User: The target is a DUF1266 domain-containing protein from Marinobacter: MTDFALTEEQRQWLFGLSSPMVAINVDAEASYLEPAMWPDHKTPEFLALEDSWGISNRDDLLSTVAQMTDDGHATSIPTDYWRWPQQTPSERAQARACPDPEPQHLLETFVDRTAVLTGQGGIRAWDLARMGFLLRSGYFLSYLDEAEMLHLHLQLALRARYWYQSWDQYLAGFLCGRLLWRTLNCDSADEVAELLLGNAAQEWLEPLFRELNTAFTNPANSLPWDLELPHSERPDSLPEMLT

The starting binder is a nanobody: QVQLQESGGGLVQAGGSLTLSCAVSGLKISGLLLGWFRQAPGKEREFVAAIYVLFGREYYTDSVKGRFTISRDNAKNTVFLQMNSLKPEDTAVYYCAAPRDEFFGGYSNEKVYKYWGQGTQVTVSS

Predicted starting complex, target first:
């Protein structure tokens, strides 16, 4: 295996991918810049990875990251952000003319309103940011060493750059994804509509959006999206994943 | 109180079909992830299929793709597993499962699922 080294800016850029998860957890002392994300006094029970994520060991962590990086909640919600740039204004207006209030139609309305913000990547950032959170938490818990954590982060970065063209698009994708993730627990179209189109959207997202844009240690506020990142070879200790 | 109850298991010849049902009480299935798992004698429990009920997104383990179909009836609060072209290696106890409210993990990780049925035996003779 060939060793690789990242500059401090390159490491910080990678941790920017989980910056939305840091913003959610600032009251718990999450750090934008520390590789482990969490201060030393936090315990595994505080992180609740077993209860919330079904992760109690390294194999659970690796399996979760392997699955959810490309087939997570973003793919469970049937959005068509990829198609949106290819539609004419007339085609978009025709799609919205459907009077059906079904949950799928509400998703399409939400996509139409938000695609200019996220671009074609849509809500992929919801999964990518959460996988970055798991990698840094896995490092904190000693499920991963630093080389493993950074290598897997570079695989997240390749996906982020494939889907998004800017930090603004990536962060918008996360915020929209957070709302859409909540629809997975809705019982009806009325609940979906209230969540996506009602006042809850503003109340739910505003504090997070404010934190993300004002935190001076957030790498997404200071580093260019197109910062050069190196190729990374998989450490011998990792199974083949995220190829 | 949340309860899941499987039914529809039994003995079937190879190449045959069975339909499993999972009746859910204590929760509406329309807002849930519902999963099917199976455990063969002497083996670890393994993921078979799952459905995000509200949007109908379906997942299958590779060994059952094209043969098994998961579906639901929201009015009966029931999820189904249609099993076709059964093979002796499909012999197992089949369990349905659901997570608690809000979950973050993946659909195939059994540790995400907090509520489990008692299981129903499926035996496929050669």
């Amino acid at each position: 295996m060939t060793d690789f080294a990242l500059t401090e800016e390159q490491r910080q850029w990678l941790f920017g991918l989980s910056s939305p998860m840091v913003a959610i957890n600032v009251d718990a002392e999450a750090s934008y810049l520390e590789p482990a994300m969490w201060p030393d006094h936090k315990t595994p029970e505080f992180l609740a990875l077993e209860d919330s994520w079904g992760i109690s060991n390294r194999d659970d962590l690796l399996s979760t990251v392997a699955q959810m990086t490309d087939d997570g909640h973003a793919t469970s919600i049937p959005t068509d952000y990829w198609r949106w740039p290819q539609q004419t204004p007339s085609e978009r207006a025709q799609a919205r003319a459907c009077p059906d209030p079904e949950p799928q139609h509400l998703l399409e309305t939400f996509v139409d309103r938000t695609a200019v913000l996220t671009g074609q990547g849509g809500i992929r950032a919801w999964d990518l940011a959460r996988m970055g959170f798991l990698l840094r938490s896995g490092y904190f818990l000693s499920y991963l060493d630093e080389a493993e954590m950074l290598h897997l982060h570079l695989q997240l970065a390749l996906r982020a750059r494939y889907w998004y063209q800017s930090w603004d698009q990536y962060l918008a994708g996360f915020l929209c994804g957070r709302l859409l993730w909540r629809t997975l627990n809705c019982d009806s179209a009325d609940e979906v509509a209230e969540l996506l189109l009602g006042n809850a959207a503003q109340e739910w997202l505003e504090p997070l959006f404010r934190e993300l844009n004002t935190a001076f240690t957030n790498p997404a506020n200071s580093l260019p999206w197109d910062l050069e990142l190196p190729h990374s070879e998989r450490p011998d200790s990792l199974p083949e994943m995220l190829t | 109180q949340v309860q899941l109850q499987e039914s529809g298991g039994g003995l079937v010849q190879a190449g045959g079909s069975l339909t499993l049902s999972c009746a859910v009480s204590g929760l509406k299935i329309s807002g849930l992830l519902l999963g099917w798992f199976r455990q063969a004698p002497g083996k670890e429990r393994e993921f078979v299929a799952a459905i995000y009920v509200l949007f109908g997104r379906e997942y299958y383990t590779d060994s059952v793709k094209g043969r098994f179909t998961i579906s639901r009836d929201n009015a009966k609060n029931t999820v189904f597993l249609q099993m076709n072209s059964l093979k002796p290696e499909d012999t197992a106890v089949y369990y349905c499962a659901a997570p608690r409210d809000e979950f973050f993990g993946g659909y195939s990780n059994e540790k995400v699922y907090k509520y489990w049925g008692q299981g129903t035996q499926v035996t496929v003779s050669s």

Where do they meet?

Expert: The site is largely helical. The binder's CDR3 lies across target S52, W53, R130 and W181, with salt bridges to target D60 and R182. CDR2 covers a nonpolar patch around target P103, L107 and L184, while CDR1 reaches target D187. Numbering is sequential along each chain, not by an antibody scheme. All structures and binding outcomes here are computed predictions, not measurements.

User: Taking the starting design as the reference, what do G105N and Y107N do?

Expert: The variant ranks far worse, so the reference stays. In CDR3, G105 grazes target S52, W53, M68 and H73, and binder Y107 hydrogen-bonds to target D71. The variant cannot be placed reliably, so crowding at the former glycine is only a possibility.

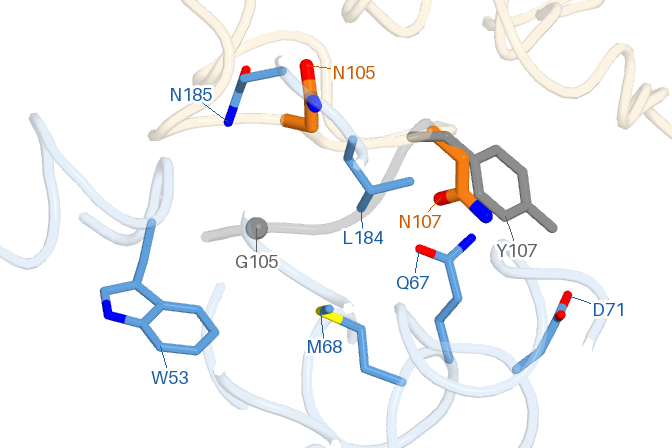
G105N and Y107N laid onto the earlier pose near target W53, M68 and D71, with old side chains gray, new ones orange and target residues blue. Each close-up shows one of several predicted models, with close polar atoms joined by dashes; some don't hold up in repeat predictions, and the text doesn't count them.

User: What about E102N with Y107F?

Expert: This pair ranks about the same and is not kept. Binder N102 stays against target W181, trading a salt bridge with target R182 for a hydrogen bond to target N185. Lacking a hydroxyl, binder F107 loses target D71 and rests on target S76. The gains and losses may cancel.

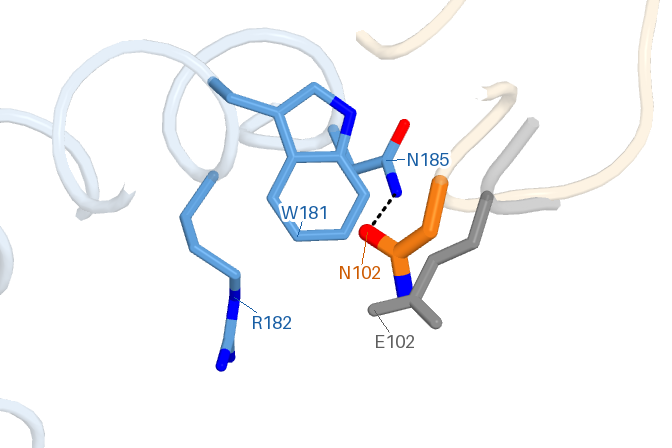
E102N beside target W181, R182 and N185.

User: And F55N with F103Y?

Expert: The variant underperforms in silico. In CDR2, F55 sits against target P78, P103, L107, T183 and L184. Asparagine retains only P78 of these, adding a hydrogen bond to the target S76 backbone. Binder Y103 gains target H73, which probably cannot make up for the lost nonpolar contact.

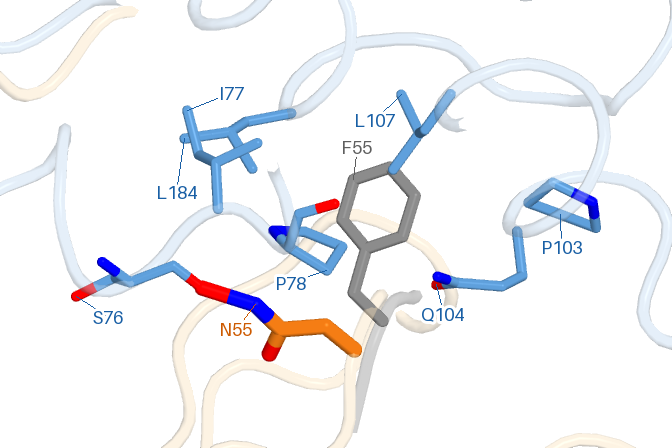
F55N among target S76, P78, P103, L107 and L184.

User: How do F104W and N109K fare?

Expert: Together they are inferior by the score. In CDR3, W104 keeps the phenylalanine's contacts with target S52, W53, R130 and W181. Binder K109 gives up hydrogen bonds to the backbone of target W53 and G54 and reaches target S63 instead. Lysine may be too long for that backbone, though the larger ring could also contribute.

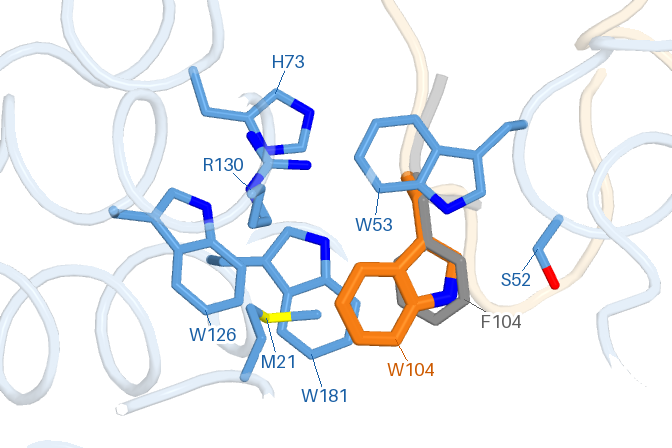
F104W with target S52, W53, R130 and W181.

User: What happens with S30N and D101G?

Expert: This variant is expected to be a stronger binder and becomes the reference. In CDR1, N30 holds target D187 just as serine does. Binder D101 has no stable partner, whereas the glycine's backbone hydrogen-bonds to target N185. Binder F103 also gains target H73, and binder G105 bonds to the target S52 backbone. Glycine may let CDR3 settle closer, but neither edit is tested alone.

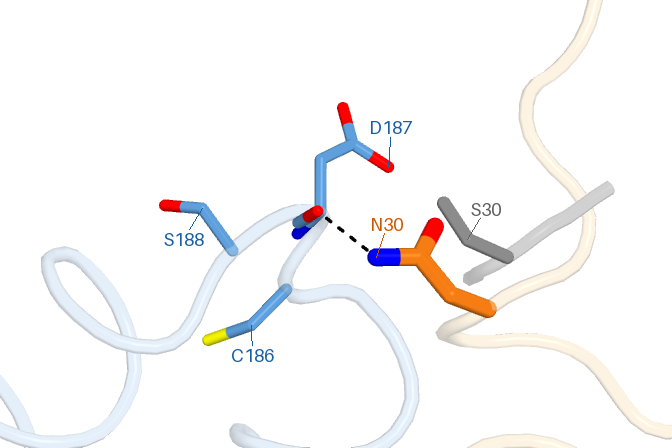
S30N next to target C186, D187 and S188.

User: What about N30T and S108F?

Expert: They rank worse than the new reference. Binder T30 loses the hydrogen bond to the target D187 backbone and only skims that loop. Binder F108 leans on target Q67, where serine makes a hydrogen bond. Either lost bond could matter, as could binder F103 leaving target H73.

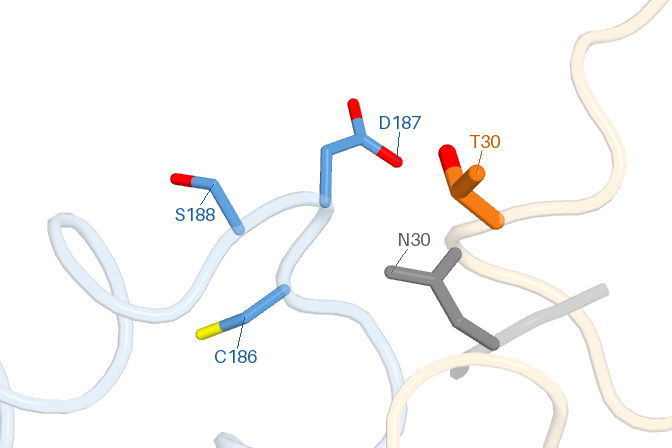
N30T next to target C186, D187 and S188.

User: And Y52F with N109K?

Expert: The result is expected to be a weaker binder. In CDR2, F52 keeps the tyrosine's contacts with target S76 and L184. Binder K109 gains a salt bridge to target D60 and a hydrogen bond to target S63, but releases the target G54 backbone, while binder G105 loses its bond to target S52. A new charge pair apparently need not repay lost backbone bonds.

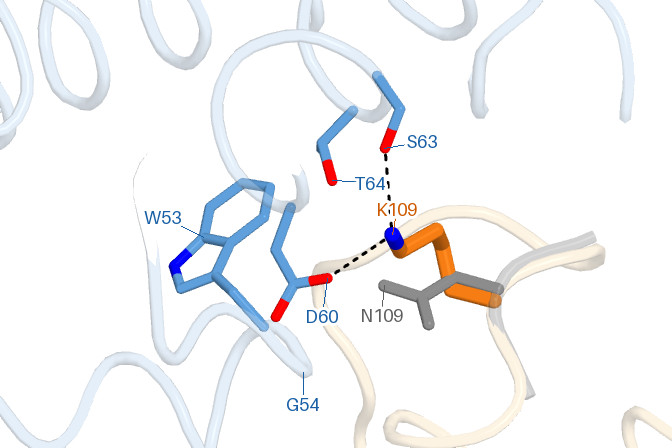
N109K near target G54, D60 and S63.

User: How do L54M and G105D compare?

Expert: The variant is far inferior by the score. In CDR2, M54 keeps target P103 and trades target T183 for C186, D187, S188 and V192. Binder D105 loses the glycine's backbone bonds to target S52 and H73 and presses on target M68, and binder F104 loses its backbone bond to target S52 too. A charge forced into a tight, partly nonpolar space is the likelier cause.

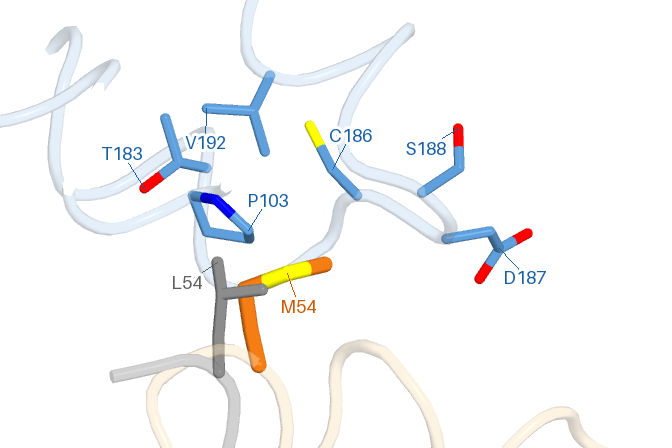
L54M among target P103, C186, D187, S188 and V192.

User: What does E102N do alongside Y107Q?

Expert: That combination ranks worse. Binder position 102 shifts from brushing target N185 to resting on target W181. Binder Q107 bonds to target S76, abandoning the tyrosine's contacts with target Q67 and D71. Since E102N with Y107F is neutral, the aromatic ring may matter, although that comparison uses an earlier reference.

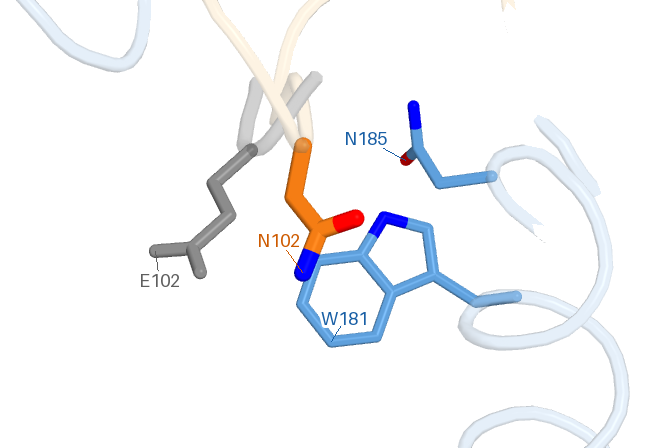
E102N beside target W181 and N185.

User: And F55D with Y107K?

Expert: This is expected to be a much weaker binder. Binder D55 keeps target P78 but loses target I77, P103 and L107. Binder K107 turns the hydrogen bond with target D71 into a salt bridge and leaves target Q67, and CDR3's backbone bonds to target S52 disappear. Aspartate plausibly suits the nonpolar patch poorly, though both edits remove a ring.

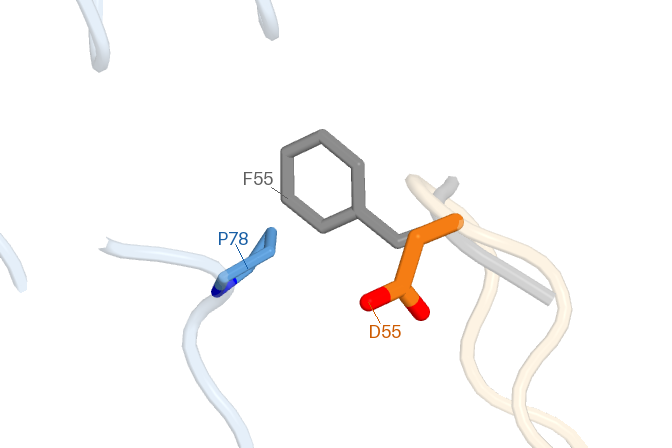
F55D near target P78, with the old binder laid onto the new pose.

User: What comes of F103L and F104N?

Expert: The variant is about level by the score, leaving the reference unchanged. Binder L103 loses target H73 but keeps its backbone bond to target W181. Binder N104 gives up the ring's contact with target W181, while its amide bonds to target S52 and R130. Polar contacts seem able to stand in for the ring here.

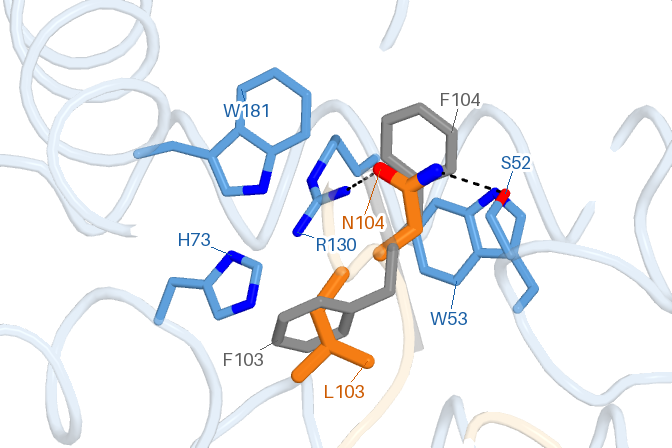
F104N and F103L with target S52, W53, H73, R130 and W181.

User: What about F103V and G106L?

Expert: The pair outperforms the reference in silico, and both edits carry forward. Binder G106 scarcely reaches target Q67 and M68, whereas leucine nestles against both and target G72. Binder V103 loses target H73 but preserves the backbone bond to target W181. Filling spare room with leucine is a plausible reason, although valine's share is unknown.

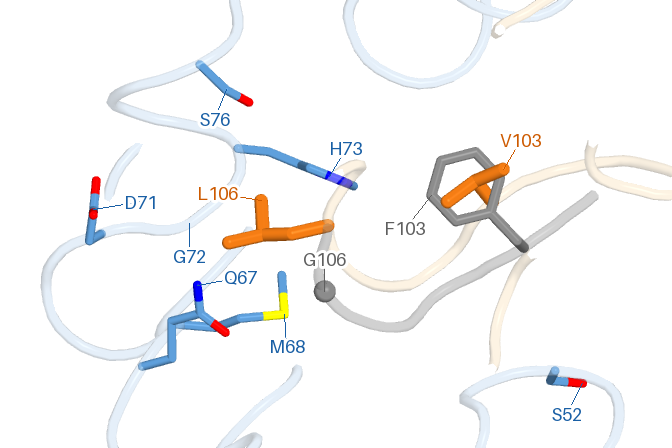
G106L and F103V near target Q67, M68, G72 and H73.

User: How do G105V and L106Y fare?

Expert: They underperform in silico. Binder V105 keeps the backbone bond to target H73 and adds contact with target W53 and M68. Binder Y106 leaves target M68 and gains a hydrogen bond to target D71. The contacts offer no clear explanation, though the pair may be too bulky.

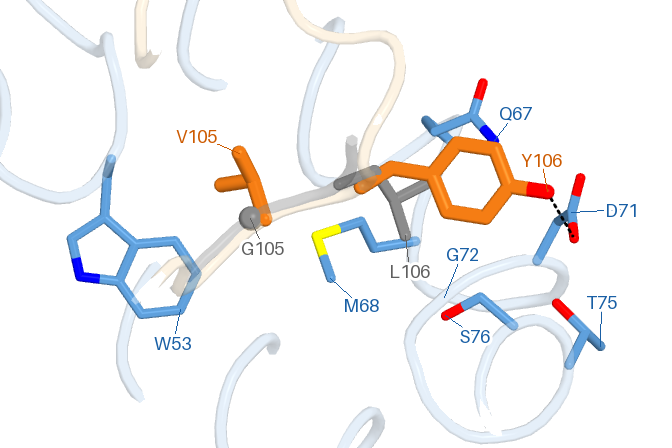
L106Y and G105V near target W53, Q67, M68 and D71.

User: And F104Q with S108N?

Expert: This variant is superior by the score and becomes the reference. Binder Q104 lies against target S52, W53 and W181 as the ring does, adds a side-chain hydrogen bond to target R130, and restores the backbone bond to target S52. Binder position 108 only grazes target Q67 before and after. Glutamine seems long enough to pack while also bonding, but its effect is not isolated.

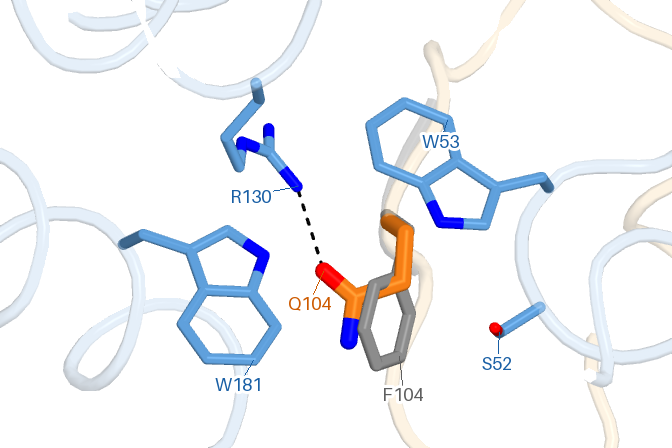
F104Q with target S52, W53, R130 and W181.

User: What do R57G and N108S do?

Expert: The variant ranks worse. In CDR2, R57 rests on target P78 and hydrogen-bonds to the target's own Q104, while glycine makes no lasting contact. Binder position 108 stays at the fringe of target Q67, so losing arginine is the more likely cost.

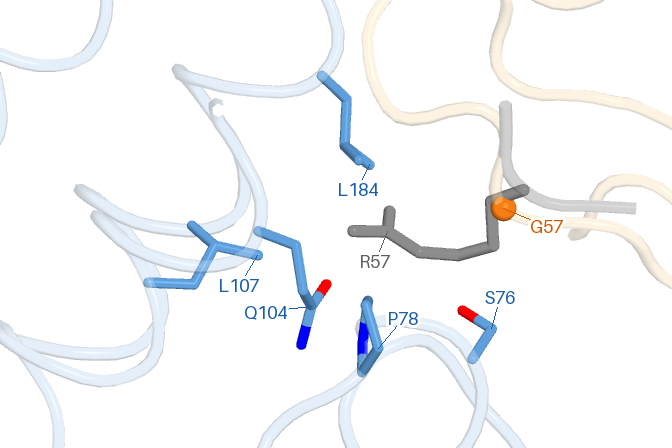
R57G near target S76, P78 and Q104.

User: Which design is best overall?

Expert: The one carrying S30N, D101G, F103V, F104Q, G106L and S108N ranks far better than the start, and its interface is predicted with confidence. Its sequence is: QVQLQESGGGLVQAGGSLTLSCAVSGLKINGLLLGWFRQAPGKEREFVAAIYVLFGREYYTDSVKGRFTISRDNAKNTVFLQMNSLKPEDTAVYYCAAPRGEVQGLYNNEKVYKYWGQGTQVTVSS

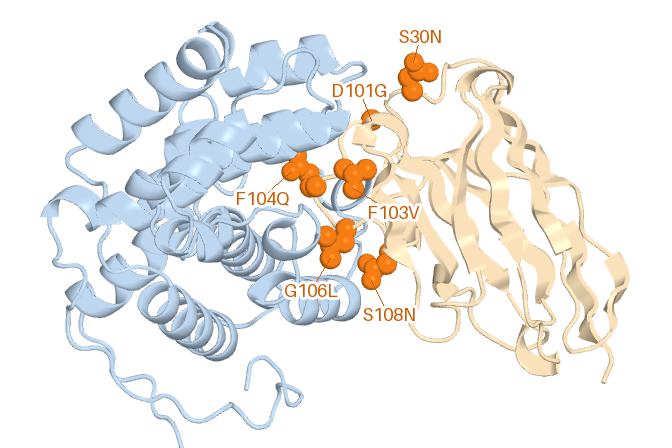
The final complex, with the target pale blue, the binder pale orange and side chains that differ from the start as orange spheres.

User: What does this target want from a binder?

Expert: The predictions favor a CDR3 whose backbone, at positions 103 to 105, hydrogen-bonds to target S52, H73, R130 and W181. Because the edits come in pairs, individual preferences are inferences. Binder position 104 suits glutamine, which both packs and bonds to target R130, while valine suffices at binder 103. Glycine is favored at binder 105, possibly also at 101, and leucine at 106 against target Q67 and M68. Nearby, the binder does well with a ring at 107, asparagine at 109, and K111 paired with target D60.

In CDR2, the predictions favor nonpolar L54 and F55 around target P103, with binder R57 reaching target P78 and Q104. They disfavor small polar or acidic residues at binder 55, added side chains at 105, loss of the ring at 107 and lysine at 109, even where a new salt bridge forms.